Researcher: The surface this nanobody covers on its target, a HicB family antitoxin from Pseudomonadota, spans several strands, a helix and nearby loops.

The target sequence is: MNTMNYHGYTARLAYDERGHIFIGRVLGLRAPITFYAQTVEGLRVQFHAAIDSYLSACLDRGIRPEEPISGRVQLRLAPEMHGAVRVAAQTARKTVNQWVCEVLGQALRG

The starting nanobody, numbered sequentially rather than by an antibody scheme, is: QVQLQESGGGLVQAGGSLRLSCTASGRISSDGATGWFRQAPGKEREFVATVLYKFDFTDYADSVKGRFTISRDNAKNTVYLQMNSLKPEDTAVYYCAALESSSYYNYFSFDYWGQGTQVTVSS

Modelled complex:
Amino acid sequence: MNTMNYHGYTARLAYDERGHIFIGRVLGLRAPITFYAQTVEGLRVQFHAAIDSYLSACLDRGIRPEEPISGRVQLRLAPEMHGAVRVAAQTARKTVNQWVCEVLGQALRG
Amino acid sequence: QVQLQESGGGLVQAGGSLRLSCTASGRISSDGATGWFRQAPGKEREFVATVLYKFDFTDYADSVKGRFTISRDNAKNTVYLQMNSLKPEDTAVYYCAALESSSYYNYFSFDYWGQGTQVTVSS
């Protein structure tokens, strides 16, 4: 389990072995939202609470909440590029999504 | 009822280091947390780092990861931010903030805030 979604916000989940705790961090926000619990069920509860608290606090202060970033992008590729991407991913033994995400990560680093 | 006081700010050349301290007066639960935030001129306050007391979990903003280290001295009721390889972009007022106890946090979750300490990094 790597992500959860709520109200359009997507969080990445991890287990911290040192603390024996599940931790979630909401993606794509400049002001991070973090939540944690000892079980996955508890983590979902805290995710919802964290988002509800954030949205409520924004409303109370008259601040526009940052738009949720889902991590989903739809692309339209020329047939030739689509085929090349599929071959490249297969050669690297990755899904198309994995391969594309790695390329995008490299491009964003520079 | 907790008051936070930052110290250790100042002027430093790029590539240099500074260590900030945040000392709390009064009680903070062992389930609490301390975070560091910063605000550059004309910009909104942004997250830098946090430490969760009970779980010894630390988290960092991507822009400082690998260069900054948050640590805690429970005996002195003090949290430190070691800032290495400083860049002009790190110039800001640095604030420490604490929360009593929570299973989540966002910017608005922190109950106590210090008054800030200026860090200036010259090129």
């Amino acid at each position: 389990m790597n992500t959860m979604n709520y109200h359009g916000y997507t969080a990445r989940l991890a287990y911290d072995e040192r603390g024996h705790i599940f931790i979630g961090r909401v993606l794509g926000l400049r002001a991070p939202i973090t939540f944690y619990a000892q079980t996955v069920e508890g983590l979902r509860v805290q995710f919802h609470a964290a988002i509800d608290s954030y949205l409520s606090a924004c409303l109370d202060r008259g601040i526009r909440p940052e738009e949720p970033i889902s991590g989903r992008v739809q692309l339209r590729l020329a047939p030739e590029m689509h085929g090349a991407v599929r071959v490249a991913a297969q050669t690297a033994r990755k899904t198309v999504n994995q391969w594309v995400c790695e390329v995008l990560g490299q491009a964003l680093r520079g | 009822q907790v008051q936070l006081q930052e110290s250790g700010g100042g002027l430093v050349q790029a590539g240099g280091s500074l260590r900030l301290s945040c000392t709390a007066s009064g009680r903070i639960s062992s389930d609490g947390a301390t975070g560091w935030f910063r605000q550059a001129p004309g910009k909104e306050r942004e997250f830098v780092a946090t430490v969760l007391y009970k779980f010894d979990f630390t988290d960092y903003a991507d822009s400082v990861k690998g260069r900054f280290t948050i640590s805690r001295d429970n005996a002195k009721n003090t949290v430190y931010l070691q800032m290495n390889s400083l860049k002009p972009e790190d110039t800001a007022v640095y604030y420490c903030a604490a929360l009593e106890s929570s299973s989540y946090y966002n910017y608005f979750s922190f109950d106590y805030w210090g008054q800030g300490t200026q860090v200036t990094v010259s090129s």

Modeller: Every structure and outcome here is computed, not measured. The binder's CDR3 pairs with a target strand and reaches the helix, while CDR2 lies across the strands.

Researcher: What about mutating binder tyrosine 105 to glutamate and phenylalanine 108 to valine? In CDR3, the tyrosine touches target Thr34 and Tyr36; the phenylalanine meets Tyr54, Ala57, Cys58, Arg61 and Ile63.

Modeller: Predicted affinity falls sharply, and no reliable pose emerges. Lost aromatic packing is plausible, though neither mutation is isolated.

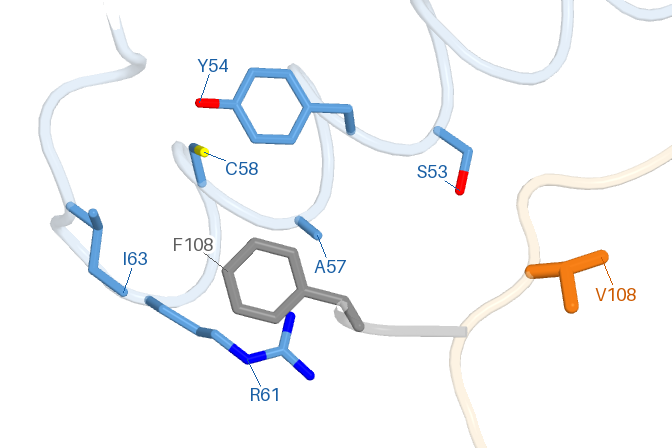
Phenylalanine 108 to valine, overlaid on the earlier pose near target Tyr54 and Ala57, with the old side chain gray, the new orange and the target blue. Only one of the repeated predictions is pictured each time, with dashes for its possible hydrogen bonds; the description keeps to bonds found in a majority of the models.

Researcher: And serine 103 to phenylalanine with tyrosine 107 to isoleucine? The serine touches target Gln46 and pairs backbones with Tyr36; the tyrosine grazes Ala31 and Pro32.

Modeller: Predicted affinity rises, and both mutations carry forward. Phe103 keeps those contacts and adds packing against target Tyr36, while Ile107 stays peripheral. The added ring may help, but the effects are not separated.

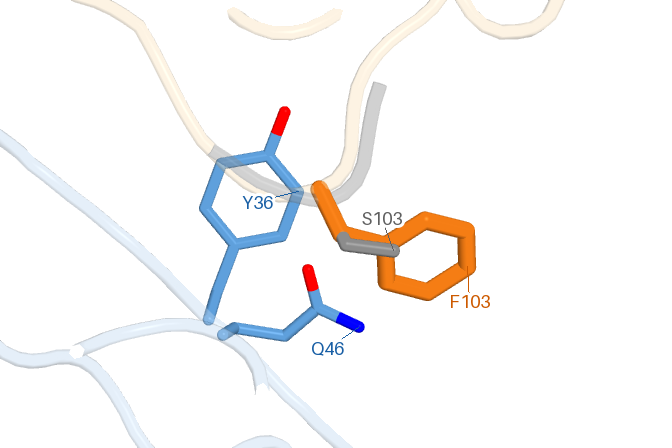
Serine 103 to phenylalanine beside target Tyr36 and Gln46.

Researcher: Tyrosine 104 to leucine? That ring sits between target strand residue Phe35 and helix residues Ala49, Ala50 and Ser53.

Modeller: There is a large fall in predicted affinity, with no dependable pose. Leucine probably fills this space less well.

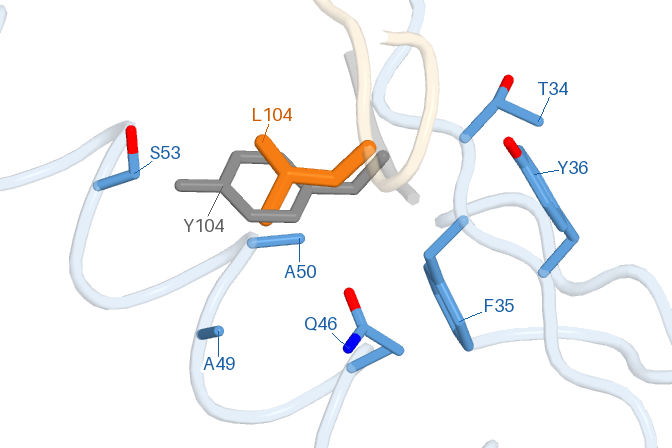
Tyrosine 104 to leucine near target Phe35 and Ser53.

Researcher: Serine 102 to arginine, where CDR3 makes a backbone hydrogen bond to target Tyr36?

Modeller: Predicted affinity rises, making this the best design so far. That bond persists, and binder Phe55, Asp56 and Phe57 gain contacts with target Gln38, Arg18 and Ile21, respectively. Arginine itself adds none, so its effect may be indirect.

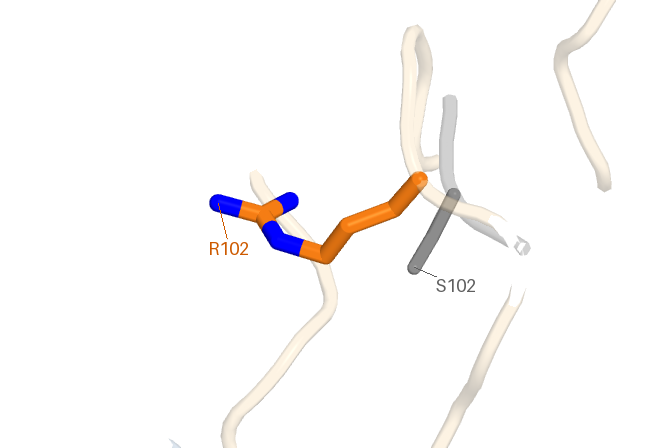
Serine 102 to arginine, with no target residue close enough to draw.

Researcher: In CDR2, aspartate 56 to asparagine? It rests against target Arg18.

Modeller: Predicted affinity holds about steady, so aspartate stays. That contact disappears, as does binder Phe57's with target Ile21, suggesting neither is essential.

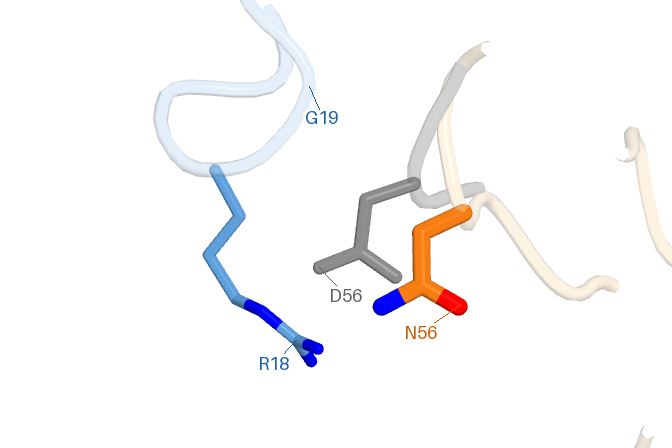
Aspartate 56 to asparagine near target Arg18 and Gly19.

Researcher: Phenylalanine 103 to tyrosine with tyrosine 105 to phenylalanine? Both touch target Tyr36, the former also Gln46 and the latter Thr34.

Modeller: Against the best design so far, predicted affinity falls steeply. Backbone pairing survives, but Phe105 loses target Tyr36. Hydroxyl placement apparently matters at one or both positions.

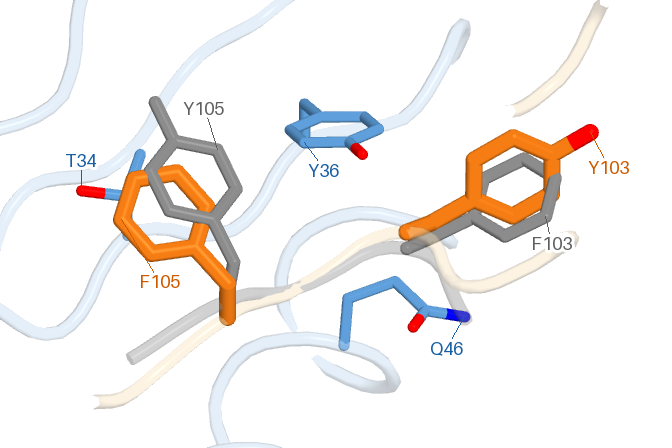
Phenylalanine 103 to tyrosine and tyrosine 105 to phenylalanine beside target Thr34, Tyr36 and Gln46.

Researcher: Arginine 102 to alanine with phenylalanine 108 to tyrosine? The first bonds through its backbone to target Tyr36; the second covers Tyr54, Ala57, Arg61 and Ile63.

Modeller: This design's predicted affinity falls a long way. Tyr108 keeps its partners, but Ala102 only brushes target Tyr36, which binder Phe55 loses. Either mutation could be responsible.

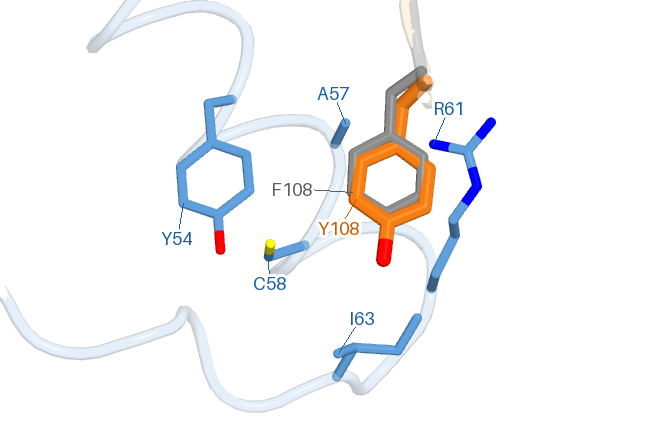
Phenylalanine 108 to tyrosine near target Tyr54, Ala57 and Arg61.

Researcher: Phenylalanine 57 to tyrosine with tyrosine 104 to asparagine? Phe57 touches target Asp16, Ile21 and Ile23; Tyr104, between strand and helix, now hydrogen-bonds to Ser53.

Modeller: Predicted affinity falls heavily. Tyr57 keeps only target Ile23, and Asn104 trades Ser53 for a bond to Gln46. Added polarity may suit these largely nonpolar patches poorly.

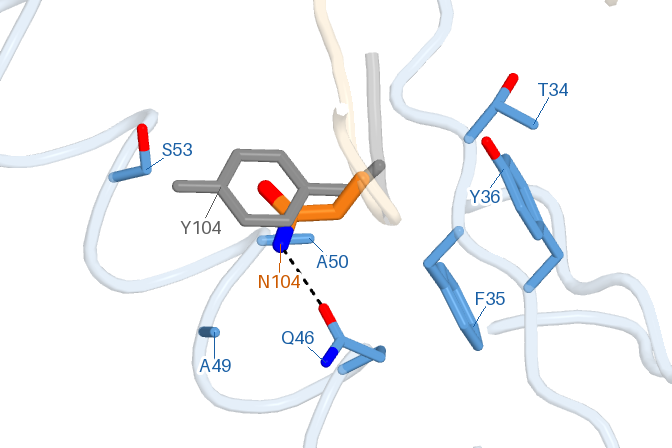
Tyrosine 104 to asparagine near target Phe35, Gln46 and Ser53.

Researcher: Suppose tyrosine 104 to leucine accompanies asparagine 106 to histidine? The tyrosine bonds to target Ser53, and the asparagine touches Ile33.

Modeller: The fall in predicted affinity is large. Leu104 loses target Ser53, while His106 adds packing and hydrogen bonds with Ser53 and Tyr54. These gains seemingly cannot replace the tyrosine.

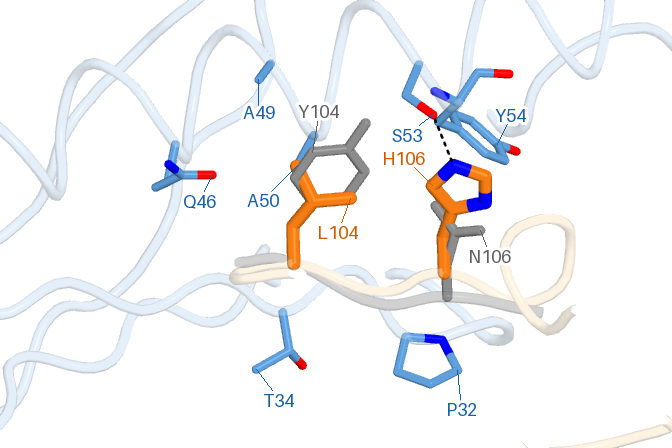
Tyrosine 104 to leucine and asparagine 106 to histidine near target Ser53 and Tyr54.

Researcher: Arginine 102 to leucine, at the backbone bond to target Tyr36?

Modeller: Predicted affinity falls sharply. The bond remains, but the CDR2 contacts that arrived with arginine vanish. Direct contacts do not explain the preference for arginine.

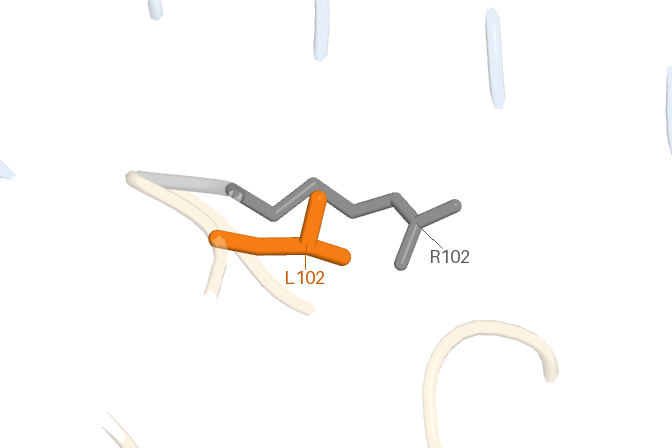
Arginine 102 to leucine, with no target residue close enough to draw.

Researcher: Phenylalanine 57 to leucine, over target Asp16, Ile21 and Ile23?

Modeller: Here predicted affinity falls. Leucine keeps target Asp16 and Ile23 but misses Ile21, and other contacts shift. A broad ring probably covers these strands better.

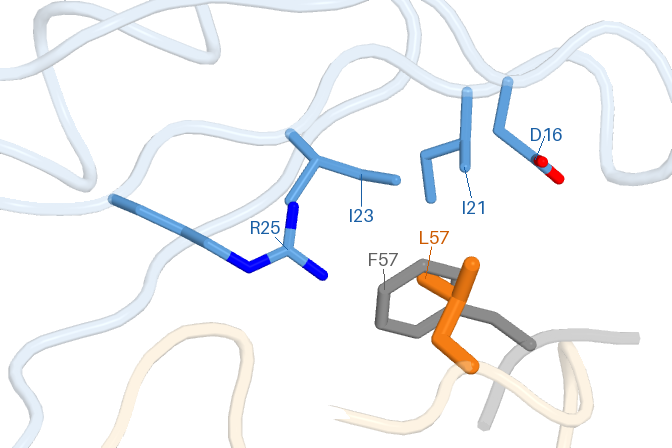
Phenylalanine 57 to leucine beside target Asp16, Ile21 and Ile23.

Researcher: Leucine 52 to methionine with phenylalanine 108 to serine? The CDR2 leucine touches target Tyr36, and the ring covers the helix around Ala57.

Modeller: Predicted affinity falls far. Met52 retains target Tyr36, whereas Ser108 merely skims Ala57, which points toward lost helix packing without proving it.

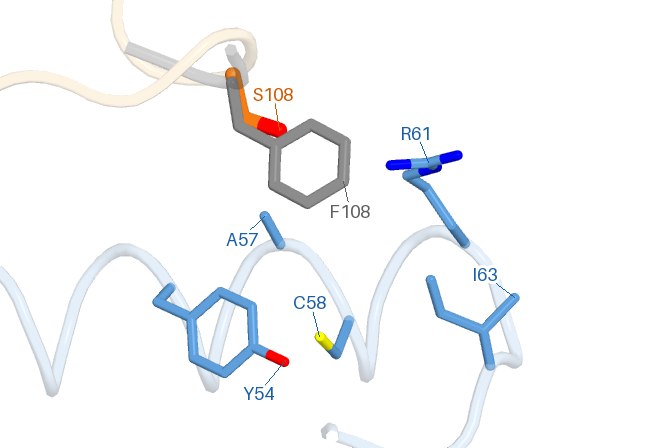
Phenylalanine 108 to serine near target Ala57, Arg61 and Ile63.

Researcher: Leucine 52 to arginine alone, against target Tyr36?

Modeller: A steep fall in predicted affinity follows. Arg52 still touches target Tyr36, but binder Phe55 leaves Tyr36 and Gln38 for Gly19. The long, charged side chain may disturb its neighbour's packing.

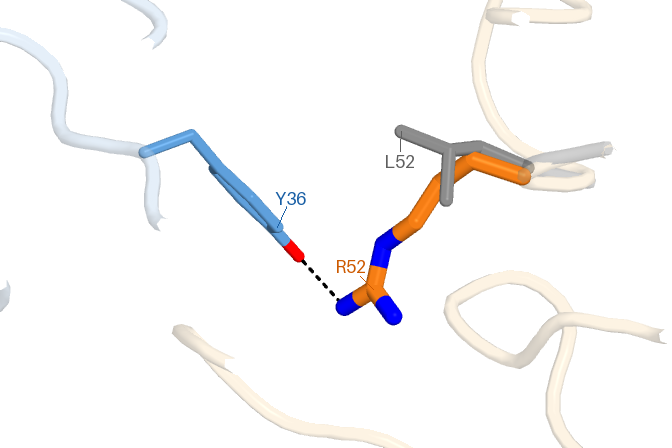
Leucine 52 to arginine beside target Tyr36, with the old binder overlaid on the new pose.

Researcher: Phenylalanine 57 to tyrosine with aspartate 59 to tryptophan? The ring covers target Asp16, Ile21 and Ile23; the aspartate forms a salt bridge with Arg25.

Modeller: Predicted affinity falls greatly. Tyr57 hydrogen-bonds to target Asp16 but loses Ile21, and Trp59 lies against Arg25 and Pro32. Losing the charge pair may contribute.

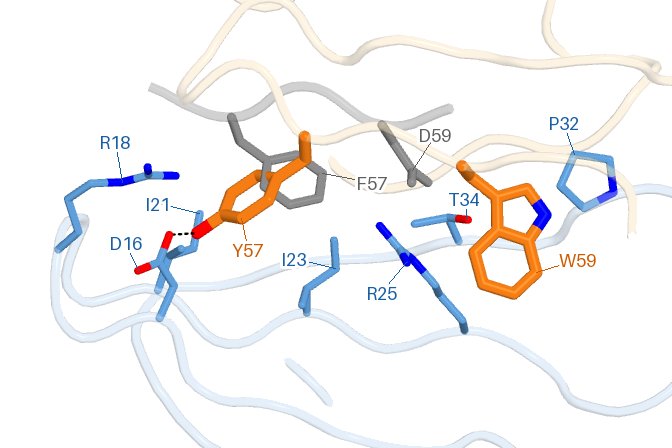
Phenylalanine 57 to tyrosine and aspartate 59 to tryptophan near target Asp16, Arg25 and Pro32.

Researcher: Phenylalanine 55 to serine with tyrosine 104 to threonine? Phe55 touches target Ile21, Tyr36 and Gln38; Tyr104 touches Phe35, Ala49, Ala50 and Ser53.

Modeller: Predicted affinity falls markedly. Ser55 swaps its packing for a hydrogen bond to target Asp16; Thr104 gains Gln46 but loses Ala49 and Ser53. Both replacements are probably too small.

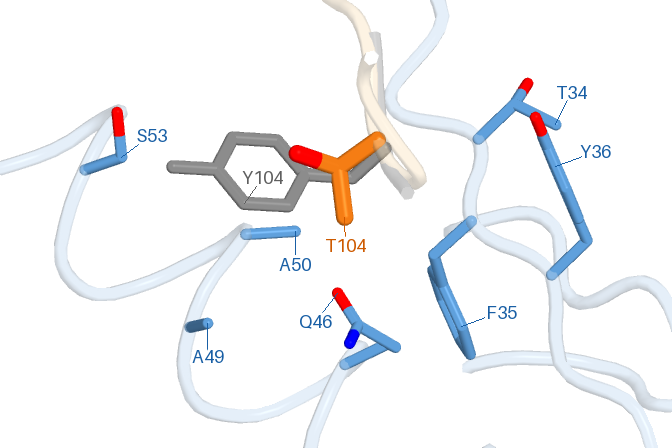
Tyrosine 104 to threonine near target Phe35, Gln46 and Ala50.

Researcher: Phenylalanine 55 to threonine with phenylalanine 57 to isoleucine? Both rings touch target Ile21.

Modeller: The design falls in predicted affinity. Thr55 only grazes target Gly19, and Ile57 keeps Asp16 and Ile23. Reduced strand coverage is a likely cause.

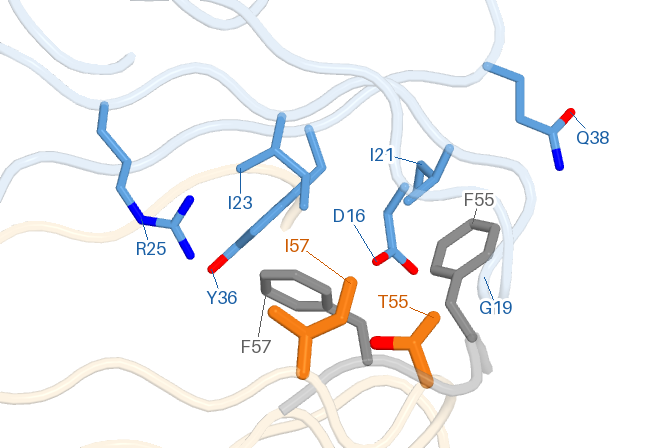
Phenylalanine 55 to threonine and phenylalanine 57 to isoleucine near target Gly19, Ile21 and Ile23.

Researcher: Asparagine 106 to phenylalanine, where CDR3 touches target Ile33?

Modeller: Predicted affinity rises, and the mutation is kept. Phe106 holds target Ile33 and adds Ser53 and Tyr54, although binder Phe108 loses the latter. The ring plausibly bridges strand and helix better. Binder Asp56 also gains a backbone bond with target Gly19.

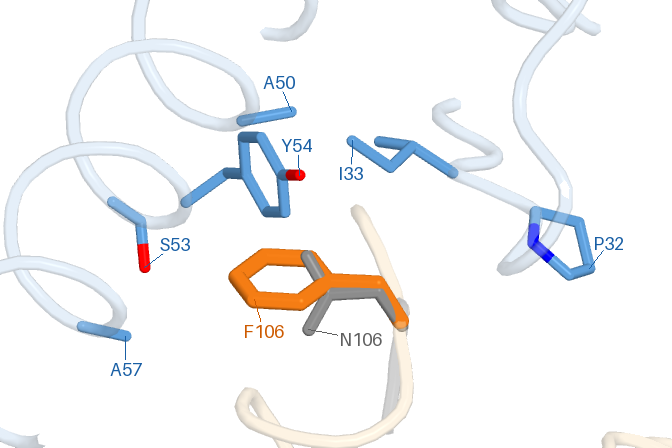
Asparagine 106 to phenylalanine beside target Ile33, Ser53 and Tyr54.

Researcher: Phenylalanine 103 to tyrosine with tyrosine 104 to valine? The first touches target Tyr36 and Gln46; the second spans Phe35 and the helix.

Modeller: Predicted affinity falls far below the best design so far. Tyr103 keeps its contacts, but Val104 reaches only target Ala50, suggesting an underfilled space.

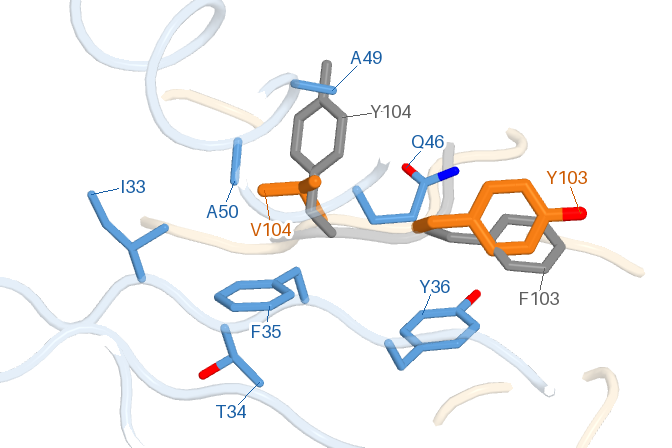
Phenylalanine 103 to tyrosine and tyrosine 104 to valine near target Phe35, Tyr36 and Ala50.

Researcher: Phenylalanine 55 to glycine with phenylalanine 57 to isoleucine? Together the rings cover target Asp16, Ile21, Ile23, Tyr36 and Gln38.

Modeller: Predicted affinity falls. Gly55 scarcely meets target Arg18 and Gly19, and Ile57 loses Ile21. Binder Lys54 picks up target Gly19 and Ile21, apparently without making up for the rings.

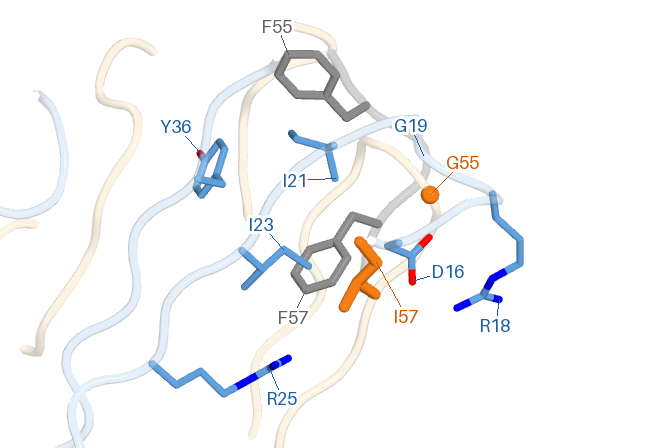
Phenylalanine 55 to glycine and phenylalanine 57 to isoleucine near target Gly19, Ile21 and Ile23.

Researcher: Which design is best overall?

Modeller: The one combining serine 102 to arginine, serine 103 to phenylalanine, asparagine 106 to phenylalanine and tyrosine 107 to isoleucine. Its predicted affinity is far above the start's, with a confidently modelled interface.

Its sequence is: QVQLQESGGGLVQAGGSLRLSCTASGRISSDGATGWFRQAPGKEREFVATVLYKFDFTDYADSVKGRFTISRDNAKNTVYLQMNSLKPEDTAVYYCAALESRFYYFIFSFDYWGQGTQVTVSS

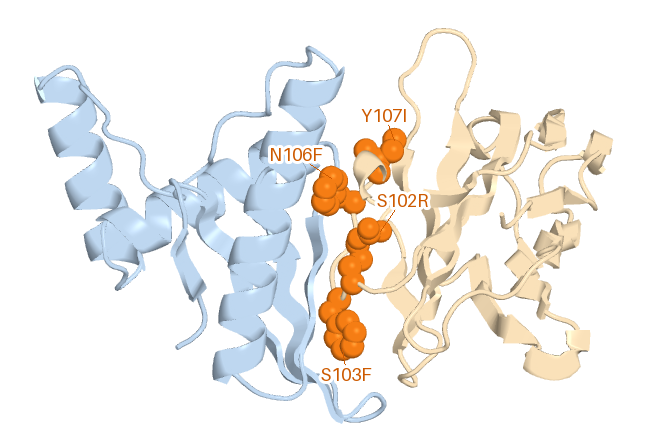
The whole final complex, with the target pale blue, the binder pale orange and changed side chains as orange spheres.

Researcher: What does this target want from a binder?

Modeller: The predictions favor an aromatic CDR3. Binder Phe103 and Tyr105 pair backbones with target Tyr36 and Thr34, binder Tyr104 and Phe106 bridge strand and helix, and binder Phe108 covers the helix end. Arginine is preferred at binder position 102, for unclear reasons.

In CDR2, they favor nonpolar Leu52, Phe55 and Phe57 over the strands. Binder Asp59 and Glu44 retain salt bridges with target Arg25 and Arg30, and binder position 56 tolerates asparagine. They disfavor shrinking the interface rings, especially Tyr104, and placing arginine at 52. Designs that add hydroxyls to those rings also fare poorly, though always alongside another mutation.